The surface this binder covers, on a lipoprotein from Nostocales, is a long, mostly helical strip. It runs from a cluster of charged residues, past a tryptophan, to a hydrophobic patch beside a loop. The minibinder has 63 residues and meets it with two helices.

Target: MEILSPEKWILRGYSVLFLILFLGSCSSKKSPEELTKELDSVYSWAATAHMVSEAWIRNDVPTEYTEQTLEKTQKYIQEETDKLSKLSIPPKQQRTVLELLEQLKSTVGQMSIAVEHKDRSAISRRLDALRIATQLKELSTQEQLIHRLAKPTSEKP

Starting design: MKKSKEELKKELKEKSKELIKLLIKTYEKAQKEKDPEKRLELQEKIGKLNKKIIEVFKKLKKL

Backbone model:
């Protein structure tokens, strides 16, 4: 059955275009797995910032190297925030993750300022706040477990 | 053959520069990587590189 009603195709064409865009959004239904991987990435960045800042407090590494690490971490947290804001995930979950990412970015930014001013006590006080990355990792683990448990292993009879 | 303190410092400084150069390239790869699993692998490599760099700086501090 080929297209035999050409005068209706203009309106139908717009509907098909919108459906194609909507189907592109449906491909994001694997967002829980992407969310988990992106949160693991954030955790890895935060762990690097923590390790280098600890070394800096001990005077084991130069200030310039530490500043560059914290700047990179802050940049990549912002990039992860942007990626996560575009994922098709439940709005409440998305808001929780984005709030934690903003807190983490702010913490790393404050650490960067503290290193710039050579304020080791300010860094030491803020190292514990990097535990926000652990909260994000815990959310990642919970989401992964919930996804596995909800996934059917066999069809219903 | 015993190396002078100045020769060892020079070698460690060059090693730190090489490691930081590789670190920067690895950051750039991670930024461009679209596959989350591969991006995580690159970030783990970044962590290992930072550990090596810290060890080099600790040795320089002792000299």
């Amino acid at each position: 059955m080929e297209i035999l009603s050409p005068e209706k195709w203009i309106l139908r064409g717009y509907s098909v275009l919108f459906l194609i865009l909507f189907l592109g959004s449906c491909s994001s239904k694997k967002s829980p797995e992407e969310l988990t991987k992106e949160l693991d990435s954030v955790y890895s960045w935060a762990a690097t910032a923590h390790m280098v800042s600890e070394a800096w407090i001990r005077n084991d590494v130069p200030t310039e190297y530490t500043e560059q690490t914290l700047e990179k971490t802050q940049k990549y947290i912002q990039e992860e925030t942007d990626k996560l804001s575009k994922l098709s995930i439940p709005p409440k979950q998305q808001r929780t993750v984005l709030e934690l990412l903003e807190q983490l970015k702010s913490t790393v930014g404050q650490m960067s300022i503290a290193v710039e001013h050579k304020d080791r006590s300010a860094i030491s006080r803020r190292l514990d706040a990097l535990r926000i990355a652990t909260q994000l990792k815990e959310l990642s683990t919970q989401e992964q477990l919930i996804h596995r448990l909800a996934k059917p292993t066999s069809e219903k009879p | 053959m015993k190396k002078s303190k100045e020769e060892l410092k020079k070698e460690l400084k060059e090693k730190s520069k090489e490691l930081i150069k590789l670190l920067i390239k690895t950051y750039e790869k991670a930024q461009k990587e679209k596959d989350p699993e591969k991006r995580l692998e690159l970030q783990e490599k970044i962590g290992k590189l930072n550990k090596k760099i810290i060890e080099v700086f600790k040795k320089l501090k002792k000299l």

At the outset, the binder's second helix makes most of the contacts, from the target's K37 and E38 at one end to its N59 to P62 loop at the other. Every replacement below is made in the binder, on the best design so far. All structures and effects on binding are computed, and none has been tested experimentally.

## Mutant 1: positions 27, 53 and 54

Problem: With Y to D at position 27, I to R at 53 and I to L at 54, does the binder become less sticky?

Solution: Yes, it is predicted to be far less sticky. In the starting design, Y27 lies against the target's W45 and K72, I53 against its Y65, and I54 against its M51, V52, A55 and V61. The mutant cannot be placed reliably. Putting charges on greasy surfaces is a plausible cause, though no replacement is tested alone.

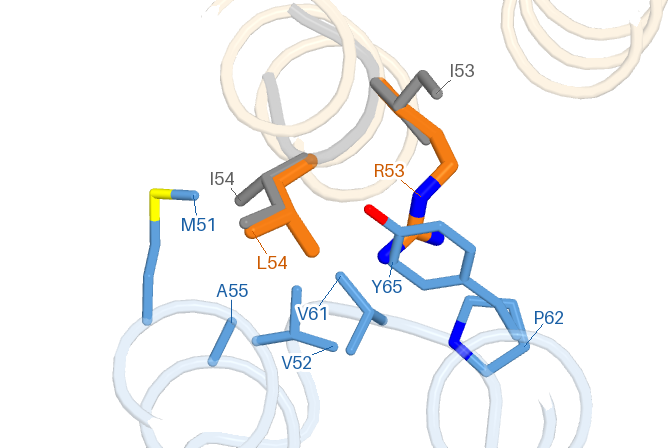
I to L at 54 and I to R at 53, overlaid on the earlier pose near the target's M51, V52 and Y65, with old side chains gray, new ones orange and target residues blue. Here and below, any dashes link polar atoms that lie close in one sampled model; a bond that most other predictions lack is treated as absent in the text.

## Mutant 2: position 57

Problem: Up, down or flat: how does F to M at position 57 affect binding?

Solution: Down, in the prediction. The binder's F57 touches the target's V61, P62 and Y65. Methionine keeps the first two but loses Y65, suggesting that contact between the two aromatic rings matters.

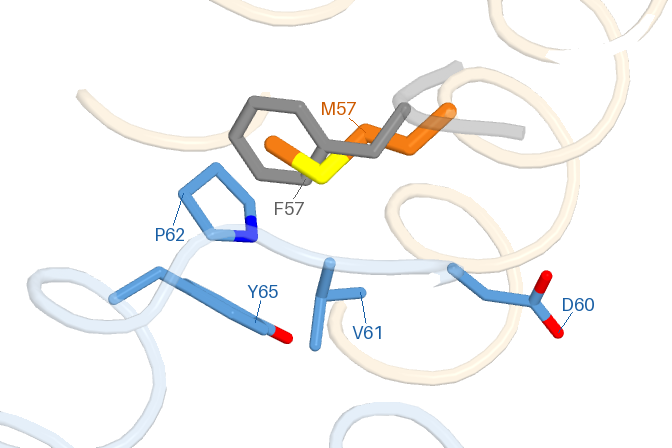
F to M at 57, beside the target's V61, P62 and Y65.

## Mutant 3: positions 31, 37 and 54

Problem: How do Q to V at position 31, E to A at 37 and I to T at 54 affect recognition of the target?

Solution: Predicted recognition suffers badly, and no trustworthy bound arrangement emerges. The binder's Q31 only grazes the target, but alanine cannot keep E37's salt bridge to the target's K37, and threonine brings a hydroxyl to I54's hydrophobic site. Either could contribute.

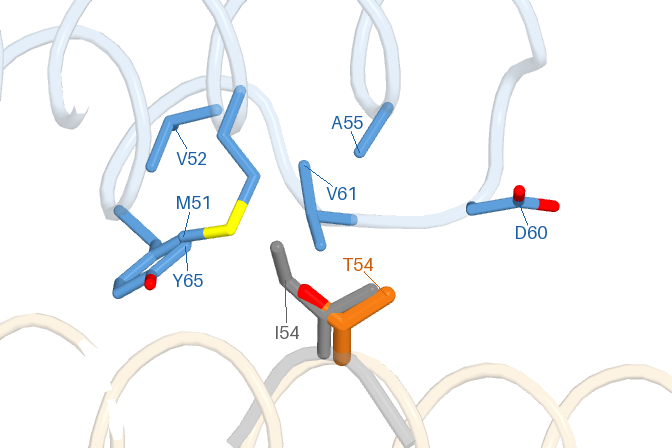
I to T at 54, with the target's M51, V52, A55 and V61.

## Mutant 4: positions 37, 40 and 57

Problem: Tighter or looser after E to M at position 37, L to V at 40 and F to Y at 57?

Solution: Neither, really, as computed, so the starting design stays. The binder's M37 and V40 now just brush the target's K37 and D40, while Y57 keeps all of phenylalanine's partners. The salt bridge from position 37 seems dispensable here, and tyrosine looks like an adequate ring at 57.

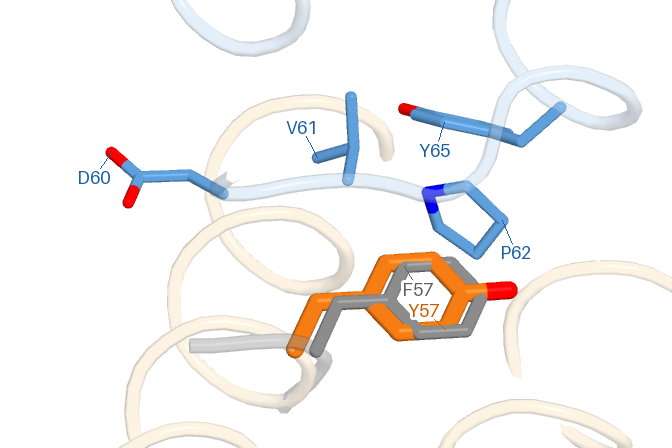
F to Y at 57, next to the target's V61, P62 and Y65.

## Mutant 5: positions 43, 51 and 61

Problem: Does the binder lose stickiness with Q to L at position 43, K to G at 51 and K to L at 61?

Solution: Yes, a great deal, by prediction, and its placement becomes uncertain. Originally, Q43 hydrogen-bonds to the target's S41, K51 rests on its M51, and K61 pairs with its D60 and hydrogen-bonds to its R58 backbone. Leucine side chains cannot make those polar links, and glycine may also weaken the helix.

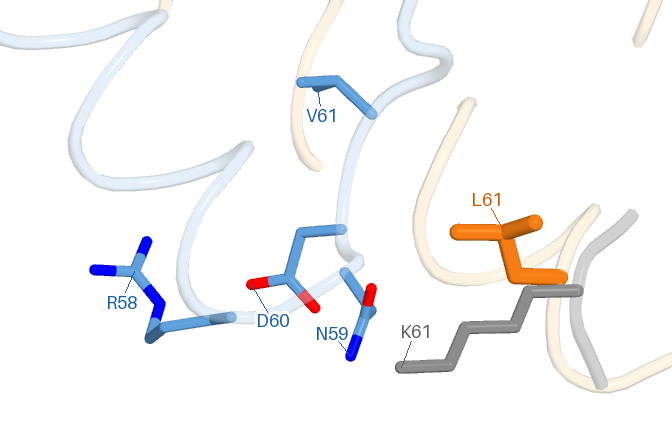
K to L at 61, by the target's R58, N59 and D60.

## Mutant 6: positions 54 and 57

Problem: Does binding go up, down or stay flat with I to R at position 54 and F to W at 57?

Solution: Predicted binding goes sharply down, with no dependable model of the complex. The original side chains share the hydrophobic patch around the target's V61. Arginine may bury a charge there, and tryptophan may crowd the loop.

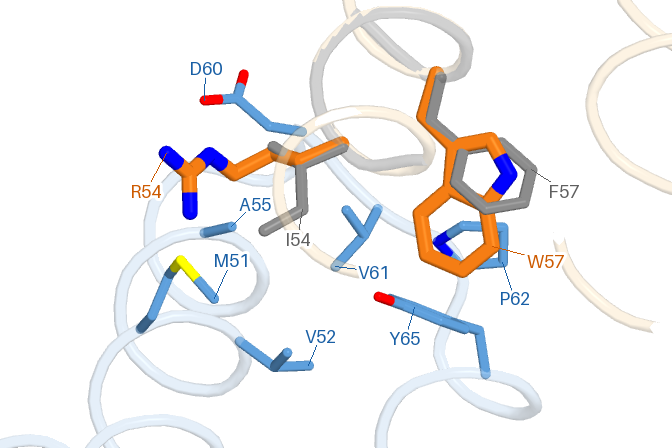
I to R at 54 and F to W at 57, overlaid on the earlier pose near the target's M51, V61 and Y65.

## Mutant 7: positions 50 and 58

Problem: What happens to recognition with N to Y at position 50 and K to P at 58?

Solution: It is predicted to suffer greatly, and the binder finds no convincing position. N50 normally fits against the target's T48 and V52 and hydrogen-bonds to its Y65, while K58 touches its D60. Tyrosine may be too bulky, and proline tends to break helices, so either could be responsible.

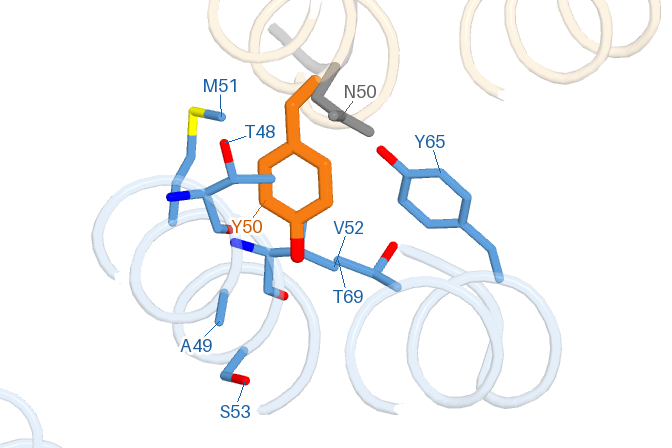
N to Y at 50, overlaid on the earlier pose among the target's T48, V52 and Y65.

## Mutant 8: positions 31, 54 and 57

Problem: Tighter or looser after Q to H at position 31, I to M at 54 and F to L at 57?

Solution: Much looser, according to the prediction, with no reliable contacts to inspect. The binder's positions 54 and 57 both stay hydrophobic, which hints that the patch around the target's V61 needs a particular shape too. The histidine's share is unknown.

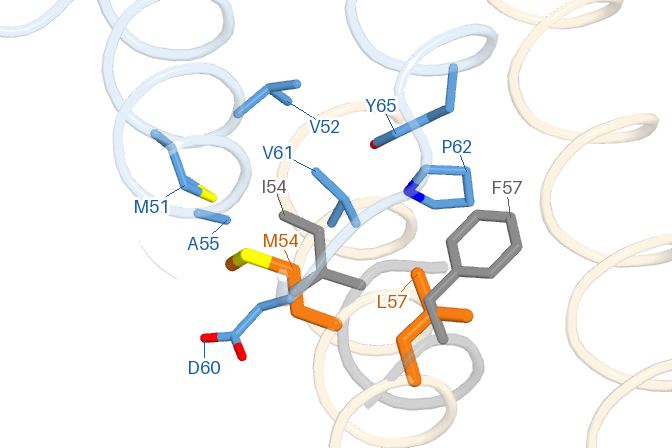
F to L at 57 and I to M at 54, with the target's M51, V61 and Y65.

## Mutant 9: positions 29 and 30

Problem: Is the binder less sticky with K to E at position 29 and A to H at 30?

Solution: No, it is predicted to be stickier, and both replacements carry forward. Neither original residue touches the target consistently, nor does E29, but H30 reaches the target's S41. The binder shifts: its I20 meets the target's Y65, and its Y27 and R39 gain hydrogen bonds, while some packing against the target's K37 and K72 disappears. Histidine's reach may help, although the charge reversal could matter too.

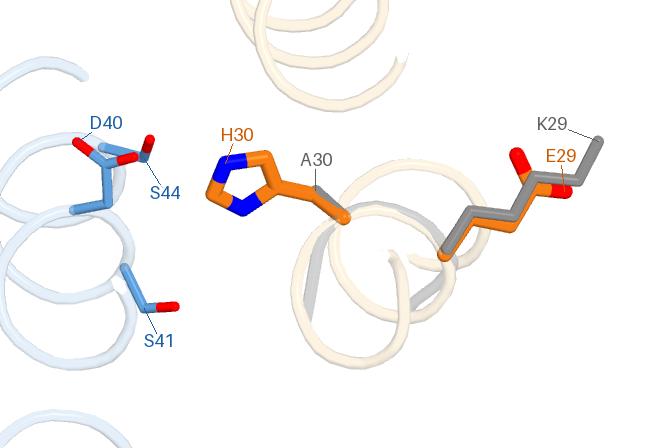
A to H at 30 and K to E at 29, with the old binder overlaid on the new pose and the target's D40, S41 and S44.

## Mutant 10: position 47

Problem: Up, down or flat for G to Y at position 47?

Solution: Computed binding goes up, making this the best design so far. Glycine hardly reaches the target's M51, whereas tyrosine lies across its A47, T48 and M51, apparently filling a gap. The binder shifts again, giving up the recently gained I20 contact and hydrogen bonds. Its Y27 now meets the target's K72 and Y76, and its H30 the target's W45.

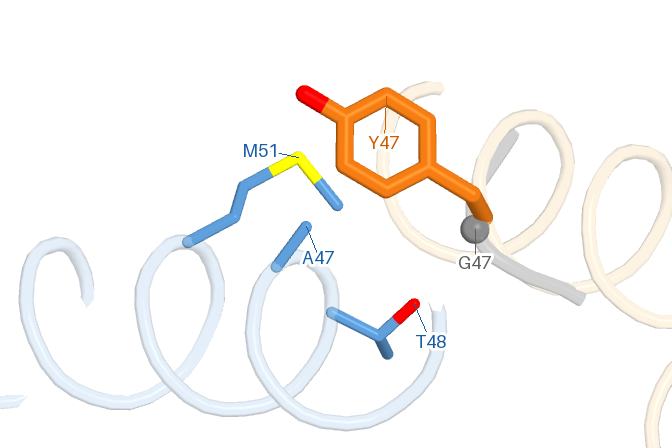
G to Y at 47, with the old binder overlaid on the new pose beside the target's A47, T48 and M51.

## Mutant 11: position 31

Problem: How does Q to F at position 31 change recognition?

Solution: Predicted recognition looks essentially the same, and the mutant is set aside. Glutamine's hydrogen bond to the target's Y76 gives way to ring contacts with its W45, K72, K75, Y76 and E79. The binder's Q43 also loses a hydrogen bond to the target's S41 backbone, so gains and losses may cancel.

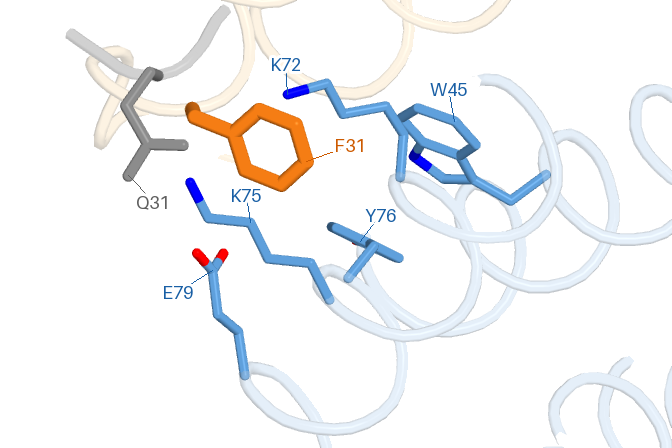
Q to F at 31, among the target's W45, K75 and Y76.

## Mutant 12: positions 27 and 39

Problem: Tighter or looser after Y to F at position 27 and R to A at 39?

Solution: Looser, as modelled. The ring at 27 still contacts the target's W45, K72 and Y76, and its backbone gains a hydrogen bond to that tyrosine. Alanine, however, loses R39's salt bridges to the target's E79 and E80, making it the likelier cause.

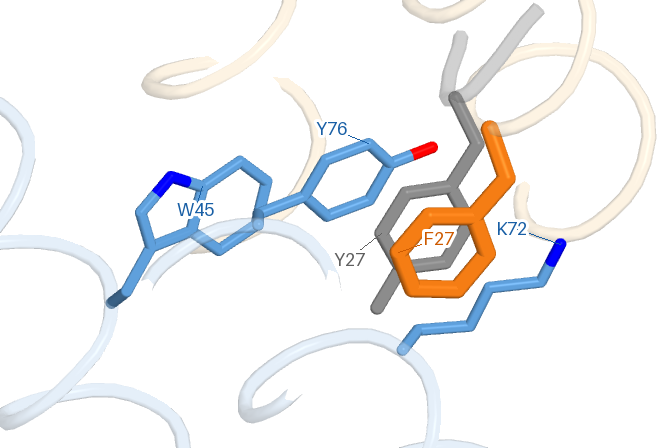
Y to F at 27, against the target's W45, K72 and Y76.

## Mutant 13: positions 31, 36 and 43

Problem: Do Q to F at position 31, P to I at 36 and Q to D at 43 make the binder less sticky?

Solution: No, it is expected to be stickier, and all three carry forward. F31 settles against the target's W45, K75, Y76 and E79. I36 contacts the target's K37 and E38, where proline only skims K37. Compared with glutamine, D43 keeps a hydrogen bond to the target's S41, loses the one to its backbone and adds one to the target's W45. Since F31 alone changes little, the gain probably needs at least one of the other two.

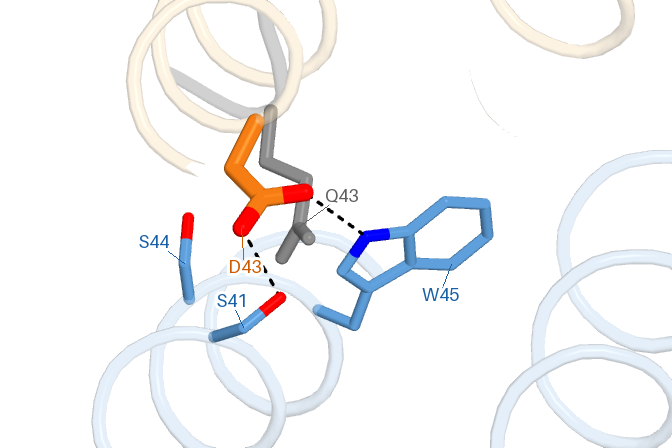
Q to D at 43, with the target's S41, S44 and W45.

## Mutant 14: positions 27 and 57

Problem: Up, down or flat with Y to E at position 27 and F to K at 57?

Solution: Far down, in the prediction, and the binder sits differently. Position 27 leaves the target's W45 and K72 for its M51, while 57 trades the target's V61, P62 and Y65 for a salt bridge to its D60. That charge pair seems a poor substitute for two well-seated rings.

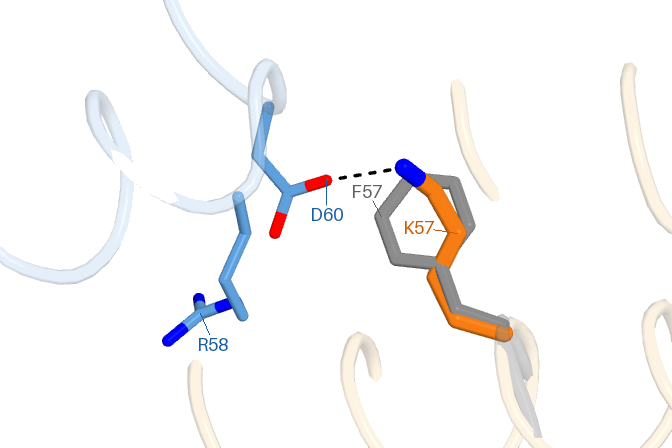
F to K at 57, with the old binder overlaid on the new pose near the target's R58 and D60.

## Mutant 15: position 40

Problem: What does L to F at position 40 do to recognition?

Solution: Modelled recognition is about the same, so leucine stays. Both side chains touch the target's D40 and S41, and only leucine also meets its K37. This polar stretch seems to offer a larger hydrophobic group nothing extra.

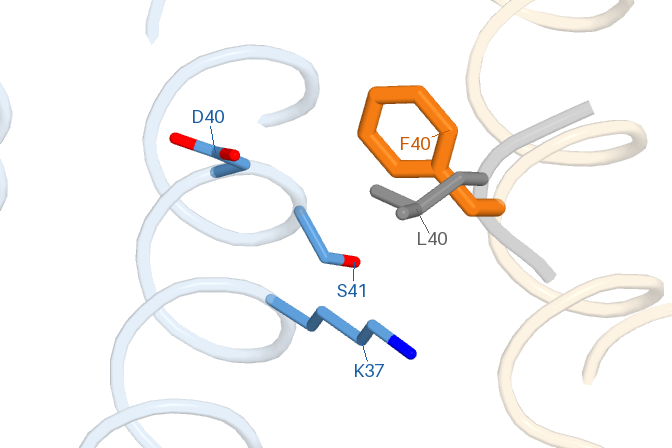
L to F at 40, beside the target's K37, D40 and S41.

## Mutant 16: positions 39, 40 and 53

Problem: Tighter or looser after R to V at position 39, L to F at 40 and I to L at 53?

Solution: Far looser, by prediction. Valine forfeits R39's salt bridges to the target's E38 and E80. F40 retains only the target's D40, and L53 still meets its Y65. With F40 about neutral alone, suspicion falls on the missing arginine, though position 53 or the combination may contribute.

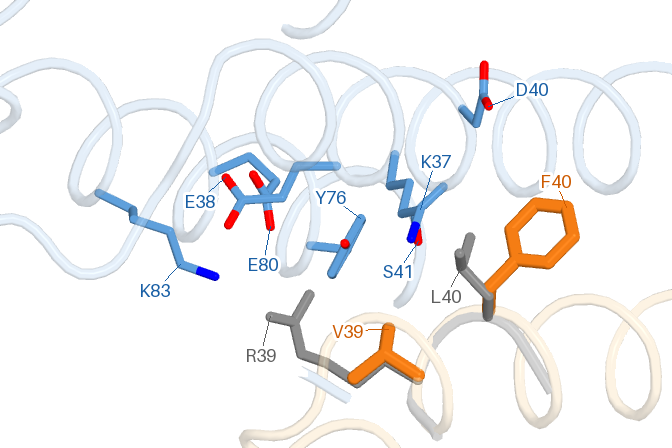
L to F at 40 and R to V at 39, near the target's E38, D40 and E80.

## What this target wants

The best design overall is mutant 13, predicted to bind far better than the start, with a confidently modelled interface. It carries the new residues E29, H30, F31, I36, D43 and Y47.

Final design: MKKSKEELKKELKEKSKELIKLLIKTYEEHFKEKDIEKRLELDEKIYKLNKKIIEVFKKLKKL

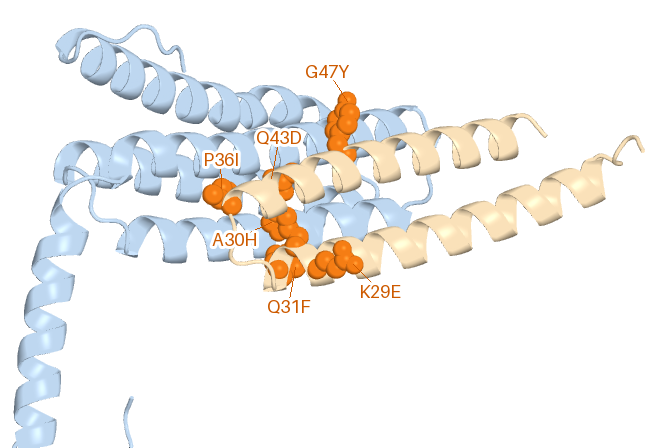
The whole final complex, with the target pale blue, the binder pale orange and side chains that differ from the start as orange spheres.

At the hydrophobic patch and loop, the predictions favor isoleucine at binder position 54 and phenylalanine at 57, where tyrosine also appears tolerated. Every mutant altering 54 fares much worse, although none alters it alone. Nearby, the binder's N50 and K61 supply polar links.

In the middle, they favor tyrosine over glycine at 47, the only gain traced to a single replacement. The target's W45 is surrounded by the binder's rings at 27, 30 and 31 and a hydrogen-bond acceptor at 43. At the charged end, they favor arginine at 39, facing the target's glutamates, while 37 and 40 look more forgiving.

The predictions argue against charges at 27, 53, 54 or 57, against losing the ring at 57 or the arginine at 39, and against new glycine or proline within the second helix. Apart from the ring at 57, these cautions rest on replacements made together.